# Side-chain substitutions in a minibinder against an aromatase/cyclase

The target, an aromatase/cyclase from Streptomycetaceae: MPSELHESGHEIKISAPAETVYRLLAEADDWPRVFPPSIYVDHLERGEREERIRIWATAGDTVKNWTSHRTLDPEQLRIRFRQEVSTPPVAAMGGAWHIEALPSGETLVRLDHDYRAVDADSLGWLDDVVDRNSPTQLGSLE

The starting binder, 67 residues long: MSKEELIDLLIEVLAKADKSGSDEELEEAFKEVVKKYPDNKRLLKRVAKSYFRARGREELIPVLESQ

Computed backbone of the complex, before any changes:
């Protein structure tokens, strides 16, 4: 039985323009150069506002991969994502990037996740992974 | 073998060799996969470059270009 649903949120303020941040997140082919856990990204389907990508990334001392469906909203500077096929101990994972230009000239970037583990015993591990990887990924933006 | 299966294979082989910390094992692991799938050399080089950049092994990229 999959675990209960957990949700988390992390954010950072950066000096880069909001449109620049959006492009970095939207161009998944560049993720391995920008985001340390990412090793490779392959586009399975690529539309203007929706895409399916396969991502290879490190998770601890192993390499995991998954297929993610992404919805791209350049008008709202928002990217939604959800794993189509998760690899144990992940049973479900998704979330959204929210990007907002602030009056100060900074950009607020928020990364929200929602997830379930394959069982309750794995949920603590998954909490730790998300709490480690999400701030790291945000920090790579600047 | 599908594109995705070949990418999986290469990354798995490189990750195993990387655990040793030996540049020679990484280089040999890549060469063995290219030897088995020579028609896919361009894809294999692209994936390996990405792997080495992601793992902080950029010094090995010139070796890939010699294949």
């Amino acid at each position: 039985m999959p675990s209960e649903l957990h949700e988390s949120g992390h954010e950072i303020k950066i000096s880069a323009p909001a449109e620049t941040v959006y492009r970095l997140l939207a161009e998944a082919d560049d993720w391995p150069r920008v985001f340390p856990p990412s090793i490779y990204v392959d586009h399975l389907e690529r539309g203007e506002r929706e895409e399916r990508i396969r991502i290879w990334a490190t998770a601890g001392d192993t390499v995991k991969n998954w297929t993610s469906h992404r919805t791209l909203d350049p008008e709202q500077l928002r990217i939604r994502f959800r794993q189509e096929v998760s690899t144990p101990p992940v049973a479900a994972m998704g979330g959204a990037w929210h990007i907002e230009a602030l009056p100060s000239g900074e950009t607020l970037v928020r990364l929200d996740h929602d997830y379930r583990a394959v069982d309750a015993d794995s949920l603590g591990w998954l909490d730790d992974v998300v709490d480690r990887n999400s701030p790291t990924q945000l920090g790579s933006l600047e | 073998m599908s594109k995705e299966e070949l990418i999986d294979l290469l990354i798995e082989v490189l990750a195993k060799a990387d655990k040793s910390g030996s540049d020679e094992e990484l280089e040999e692991a890549f060469k063995e996969v290219v030897k088995k799938y020579p028609d896919n050399k361009r894809l294999l080089k692209r994936v390996a470059k990405s792997y080495f950049r992601a793992r902080g092994r950029e010094e090995l990229i010139p070796v890939l270009e010699s294949q």

The site lies mostly on the target's strands, where I39, Y40, W56 and V63 offer nonpolar surface alongside the polar D42, R54, T58 and N65. The binder meets it with helices 1 and 3. All structures and binding outcomes here come from computation, not measurement. Each variant is built on the template, the best design so far, and compared with it.

## 1. V47A

Binder V47, in helix 3, rests against target Y40. With V47A as the only difference, would binding stay the same?

No, it is predicted to decrease. A47 only grazes target I39, and binder R46 loses its hydrogen bond to target Y40. Alanine is probably too short to support the ring.

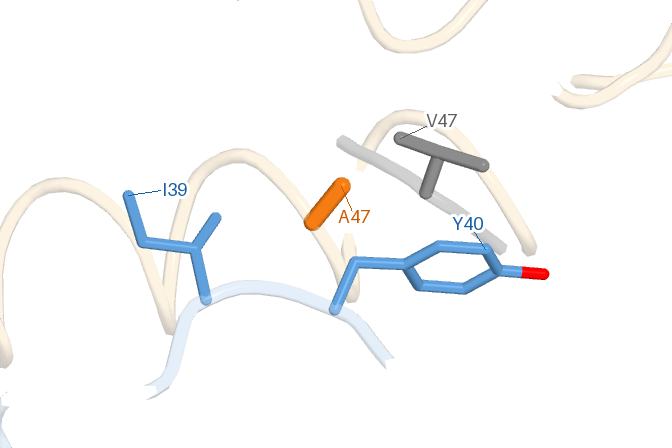
V47A with target I39 and Y40, showing the old side chain in gray, the new in orange and target residues in blue. These views use one predicted model apiece and draw its polar contacts as dashes; the text follows the consensus of the predictions, so the two can differ.

## 2. I7W

Binder I7, in helix 1, lies against target Y40, D42 and W56. What would you expect I7W to do?

It is predicted to weaken binding greatly. No reliable pose emerges, so the new contacts are unknown. Tryptophan may be too bulky here.

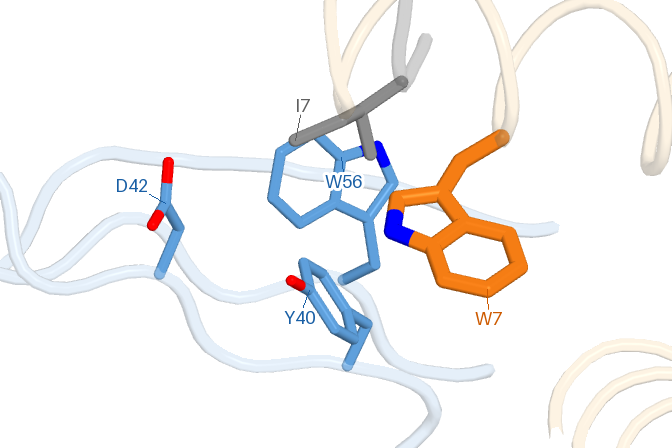
I7W with target Y40, D42 and W56.

## 3. I7K

Binder I7 touches the target's acidic D42 as well as Y40 and W56. Does I7K leave binding intact?

No, predicted binding is severely impaired. K7 forms a salt bridge with D42 but gives up both rings, and binder K3 loses its own bridge to D42. The charge pair apparently cannot replace nonpolar packing.

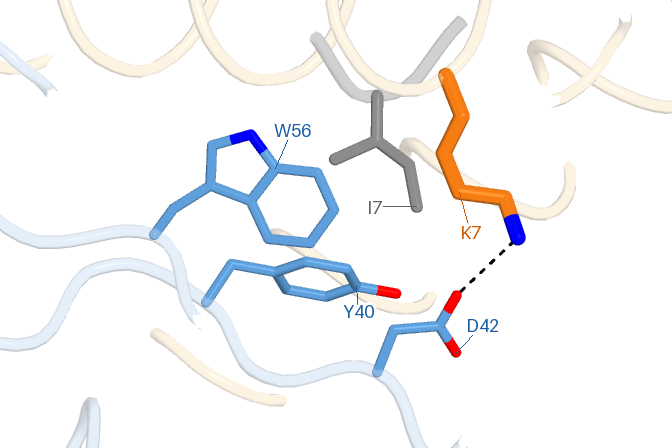
I7K with target Y40, D42 and W56.

## 4. Y51L

Binder Y51, in helix 3, leans on target I39. Is binding with Y51L tighter, looser or the same?

About the same, by prediction. L51 still meets I39, while contacts elsewhere come and go. A nonaromatic hydrophobe seems an adequate stand-in for tyrosine, but the template stays unchanged.

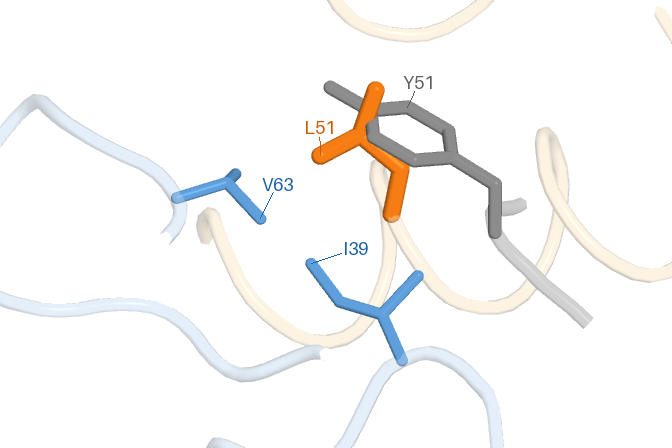
Y51L with target I39 and V63.

## 5. L43F

Binder L43, in helix 3, just brushes target Y40. If only improvements count, does L43F qualify?

It does not; predicted binding goes down. F43 presses against Y40, but binder S50 stops doing so, and binder D8 loses its hydrogen bond to target N65. The larger side chain may unsettle the existing fit.

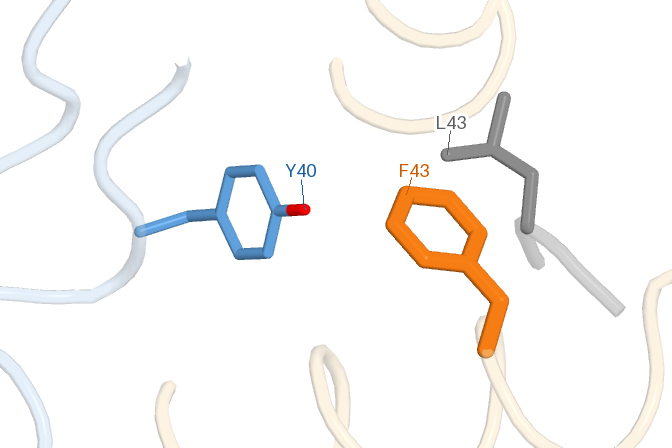
L43F with target Y40.

## 6. R55S

Binder R55, in helix 3, makes glancing contact with target T58. What affinity change is expected for R55S?

None to speak of is predicted. S55 has no lasting target contact, and binder A54 comes off target I39. The arginine probably contributes little in this template.

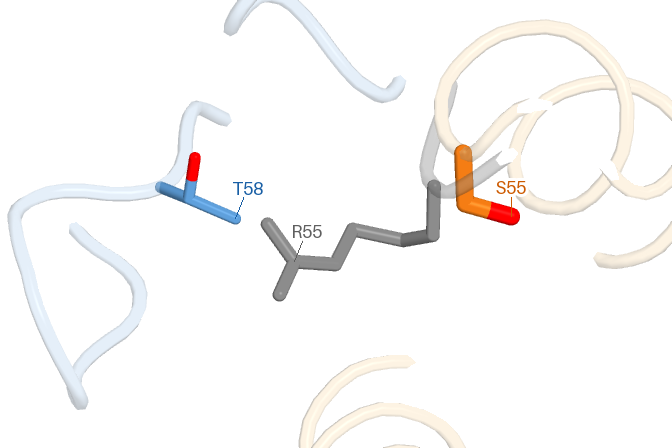
R55S with target T58.

## 7. R46M

Binder R46, in helix 3, hydrogen-bonds to target Y40. Would binding hold steady with R46M alone?

No, it is expected to decrease. M46 lies against Y40 without the hydrogen bond, and helix 1 loses contacts with target N65 and I39. A polar partner for the tyrosine seems preferable here.

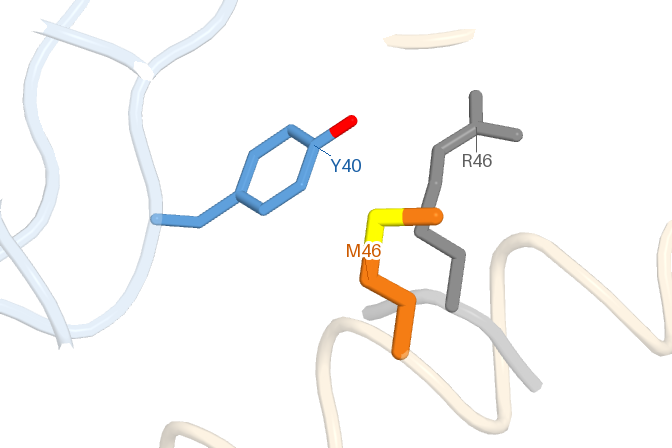
R46M with target Y40.

## 8. R55E

R55E reverses the charge of the binder residue that skims target T58. What should that do to binding, if anything?

The prediction is weaker binding. E55 lightly touches target T58 and V63, and the contacts do not explain the decline. Repulsion from an acidic target residue such as D61 is one possibility.

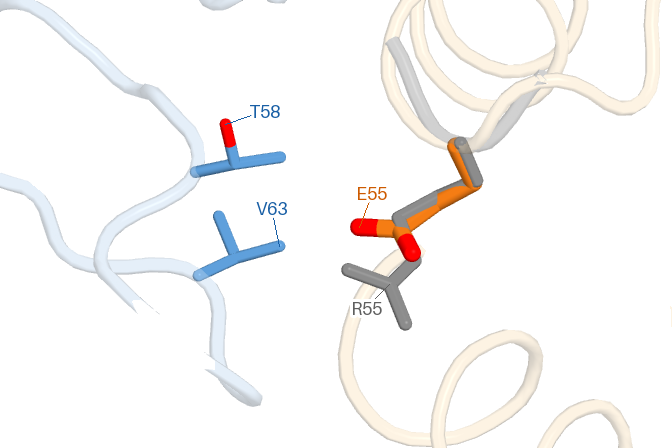
R55E with target T58 and V63, the old binder overlaid on the new pose.

## 9. V47I

V47I adds a carbon to the binder valine that sits against target Y40. Does it leave binding intact?

No, modelled binding suffers. I47 keeps the Y40 contact, but the hydrogen bonds from binder R46 to target Y40 and binder D8 to target N65 disappear. Even a little extra bulk may shift the binder.

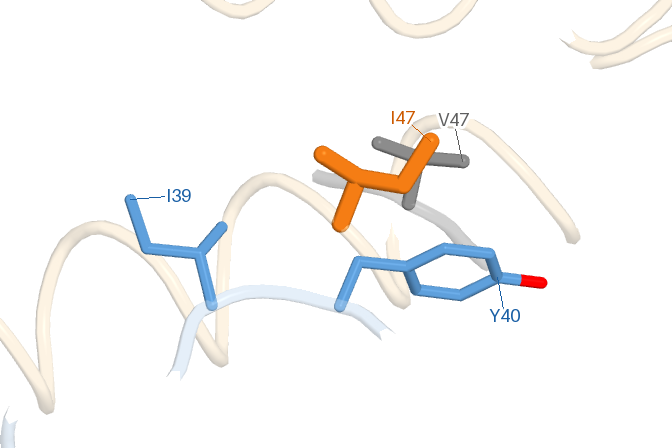
V47I with target I39 and Y40.

## 10. A54M

Binder A54, in helix 3, nestles against target I39. What is the verdict on A54M: tighter, looser or the same?

Much looser, as computed. M54 reaches target T58 as well as I39, while binder S50 loses its packing against target Y40. The long side chain probably crowds a close approach, although the contacts alone hardly explain so large a drop.

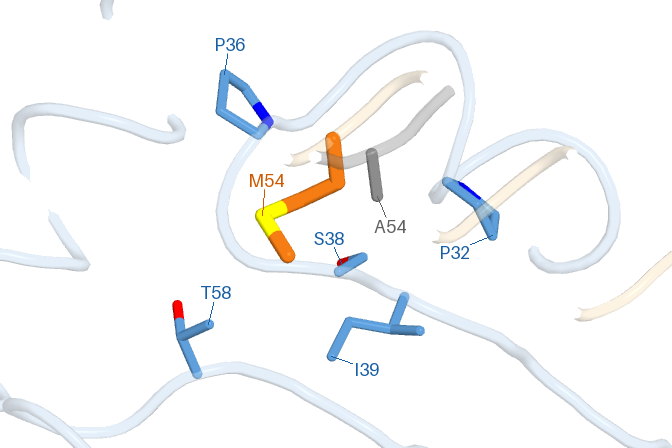
A54M with target P32, P36, S38, I39 and T58.

## 11. R55Y

R55Y puts a ring where the binder's arginine scarcely reaches target T58. Does it qualify as an improvement?

It does not; predicted binding is flat. Y55 settles against target I39 as binder A54 loses that contact, so the changes may cancel.

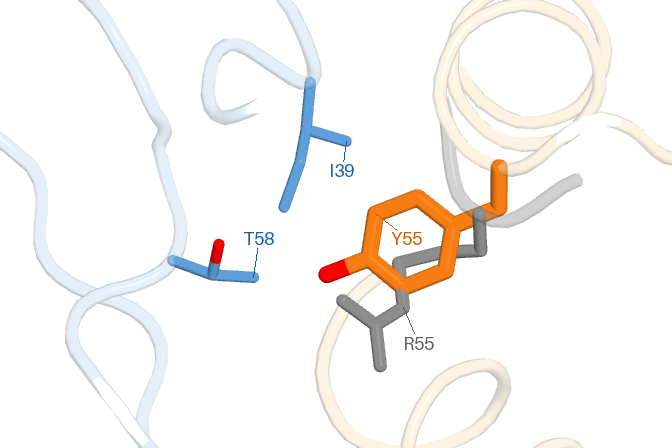
R55Y with target I39 and T58.

## 12. V47L

V47L gives the binder a longer, differently branched side chain where valine meets target Y40. What affinity change do you expect?

A decrease is predicted. L47 still touches Y40, but binder S50 comes off that ring and helix 1 loses contacts with target I39 and N65, despite gains elsewhere. With alanine and isoleucine also faring worse, the space seems sized for valine.

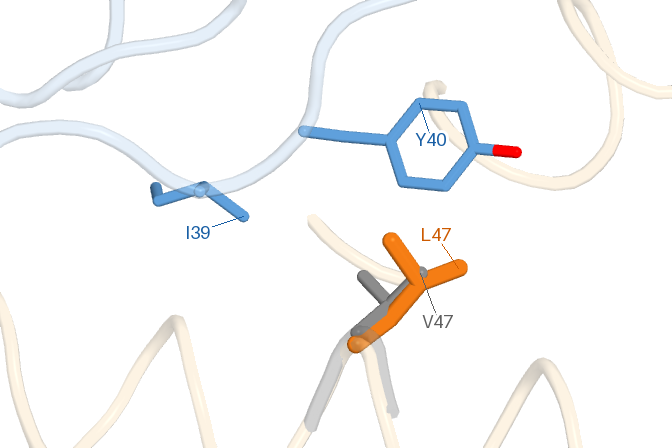
V47L with target I39 and Y40, the old binder overlaid on the new pose.

## 13. Y51F

Y51F removes the hydroxyl from the binder ring lying on target I39. With no other difference, would binding remain the same?

No, it is predicted to increase, and this variant becomes the template. F51 keeps the I39 contact, while binder A54 gains target P32 and binder E4 gains target W56. Since leucine brings no gain, the benefit probably comes from keeping the ring while shedding a polar group beside nonpolar surface.

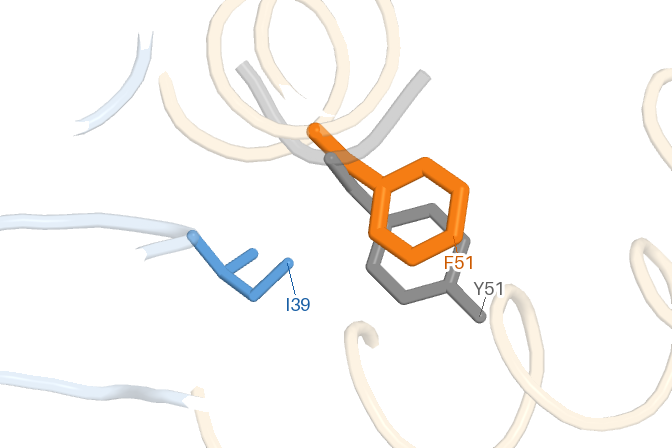
Y51F with target I39.

## 14. I7M

In the new template, binder I7 contacts target Y40 and W56. How would you expect I7M to affect binding?

Predicted binding weakens sharply. M7 touches both rings and target D42, while binder E4 leaves W56, changes that do little to explain the size of the loss. Isoleucine's compact, branched shape may matter as much as its hydrophobicity.

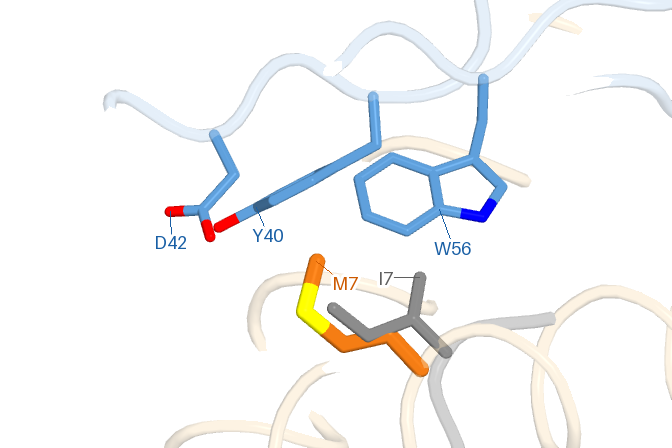
I7M with target Y40, D42 and W56.

## 15. K19M

Binder K19, in helix 1, has marginal contact with D61 in a target loop. Does K19M leave binding intact?

Yes, predicted binding is essentially untouched, and the template stands. M19 rests against D61, but a nonpolar side chain probably gains little from an acidic partner.

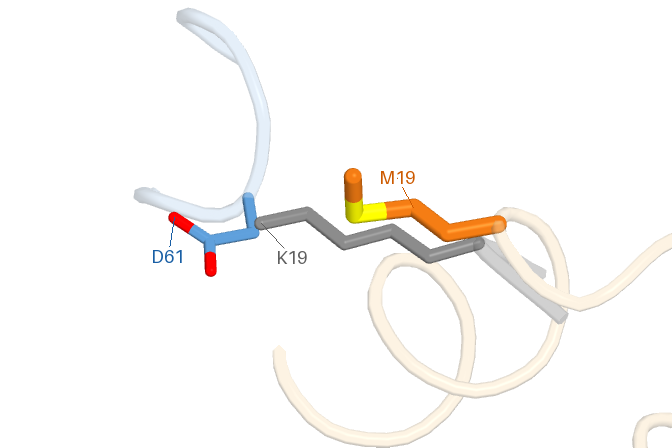
K19M with target D61.

## 16. E28D

Binder E28, in helix 2, has no persistent contact with the target. Is binding with E28D tighter, looser or the same?

About the same, as modelled, so E28 stays. D28 also lacks a steady partner, and shortening an acid away from the interface presumably matters little.

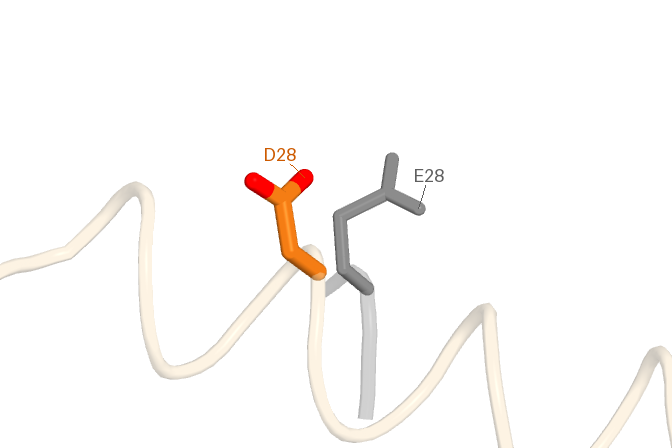
E28D, with no target residue near enough to draw.

## 17. R53I

Binder R53, in helix 3, lies against target R33. Does R53I count as an improvement?

It does; predicted binding goes up, and the substitution is kept. I53 also lies against R33. It probably preserves packing on the arginine's hydrocarbon stem while removing repulsion between positive charges.

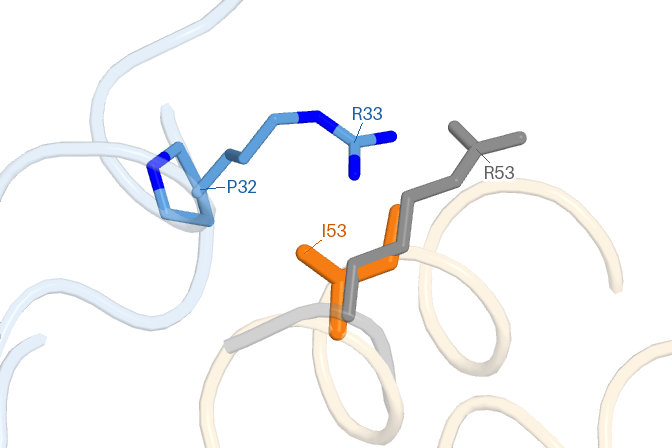
R53I with target P32 and R33.

## What this target wants from a binder

The best design, Y51F/R53I, is predicted to bind far better than the start: MSKEELIDLLIEVLAKADKSGSDEELEEAFKEVVKKYPDNKRLLKRVAKSFFIARGREELIPVLESQ

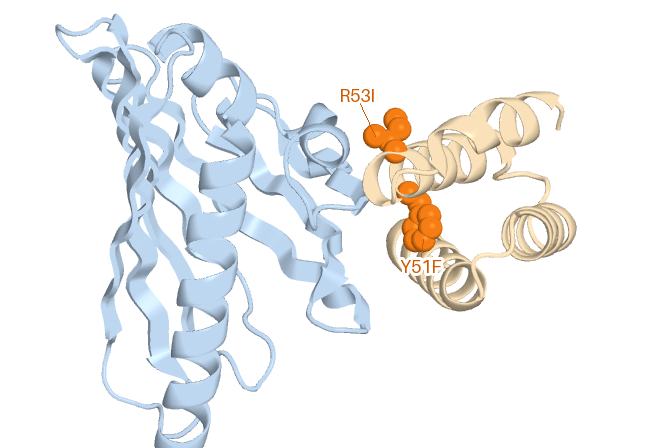
The final complex, with the target pale blue, the binder pale orange and the Y51F/R53I side chains as orange spheres.

The predictions favor closely fitted nonpolar side chains at the center. On binder helix 1, I7 meets target Y40 and W56, and I11 meets target I39, W56 and V63. On helix 3, they favor valine at 47 against target Y40, phenylalanine at 51 against target I39, a small alanine at 54 against target P32 and I39, and uncharged isoleucine at 53 beside target R33.

Polar contacts surround this center. Hydrogen bonds join binder R46 to target Y40, binder D8 to target W56 and N65, binder S50 to the target's I39 backbone, and binder R55 to target T58. Binder K3, E4 and E58 form salt bridges with target D42, R54 and R33, respectively. Of these polar positions only 46 and 55 are varied: 46 prefers arginine to methionine, whereas 55 tolerates serine or tyrosine.

The predictions argue against replacing I7, resizing V47, adding bulk at 43 or 54, and placing an acid at 55. Fit appears to matter more than simply touching more of the target.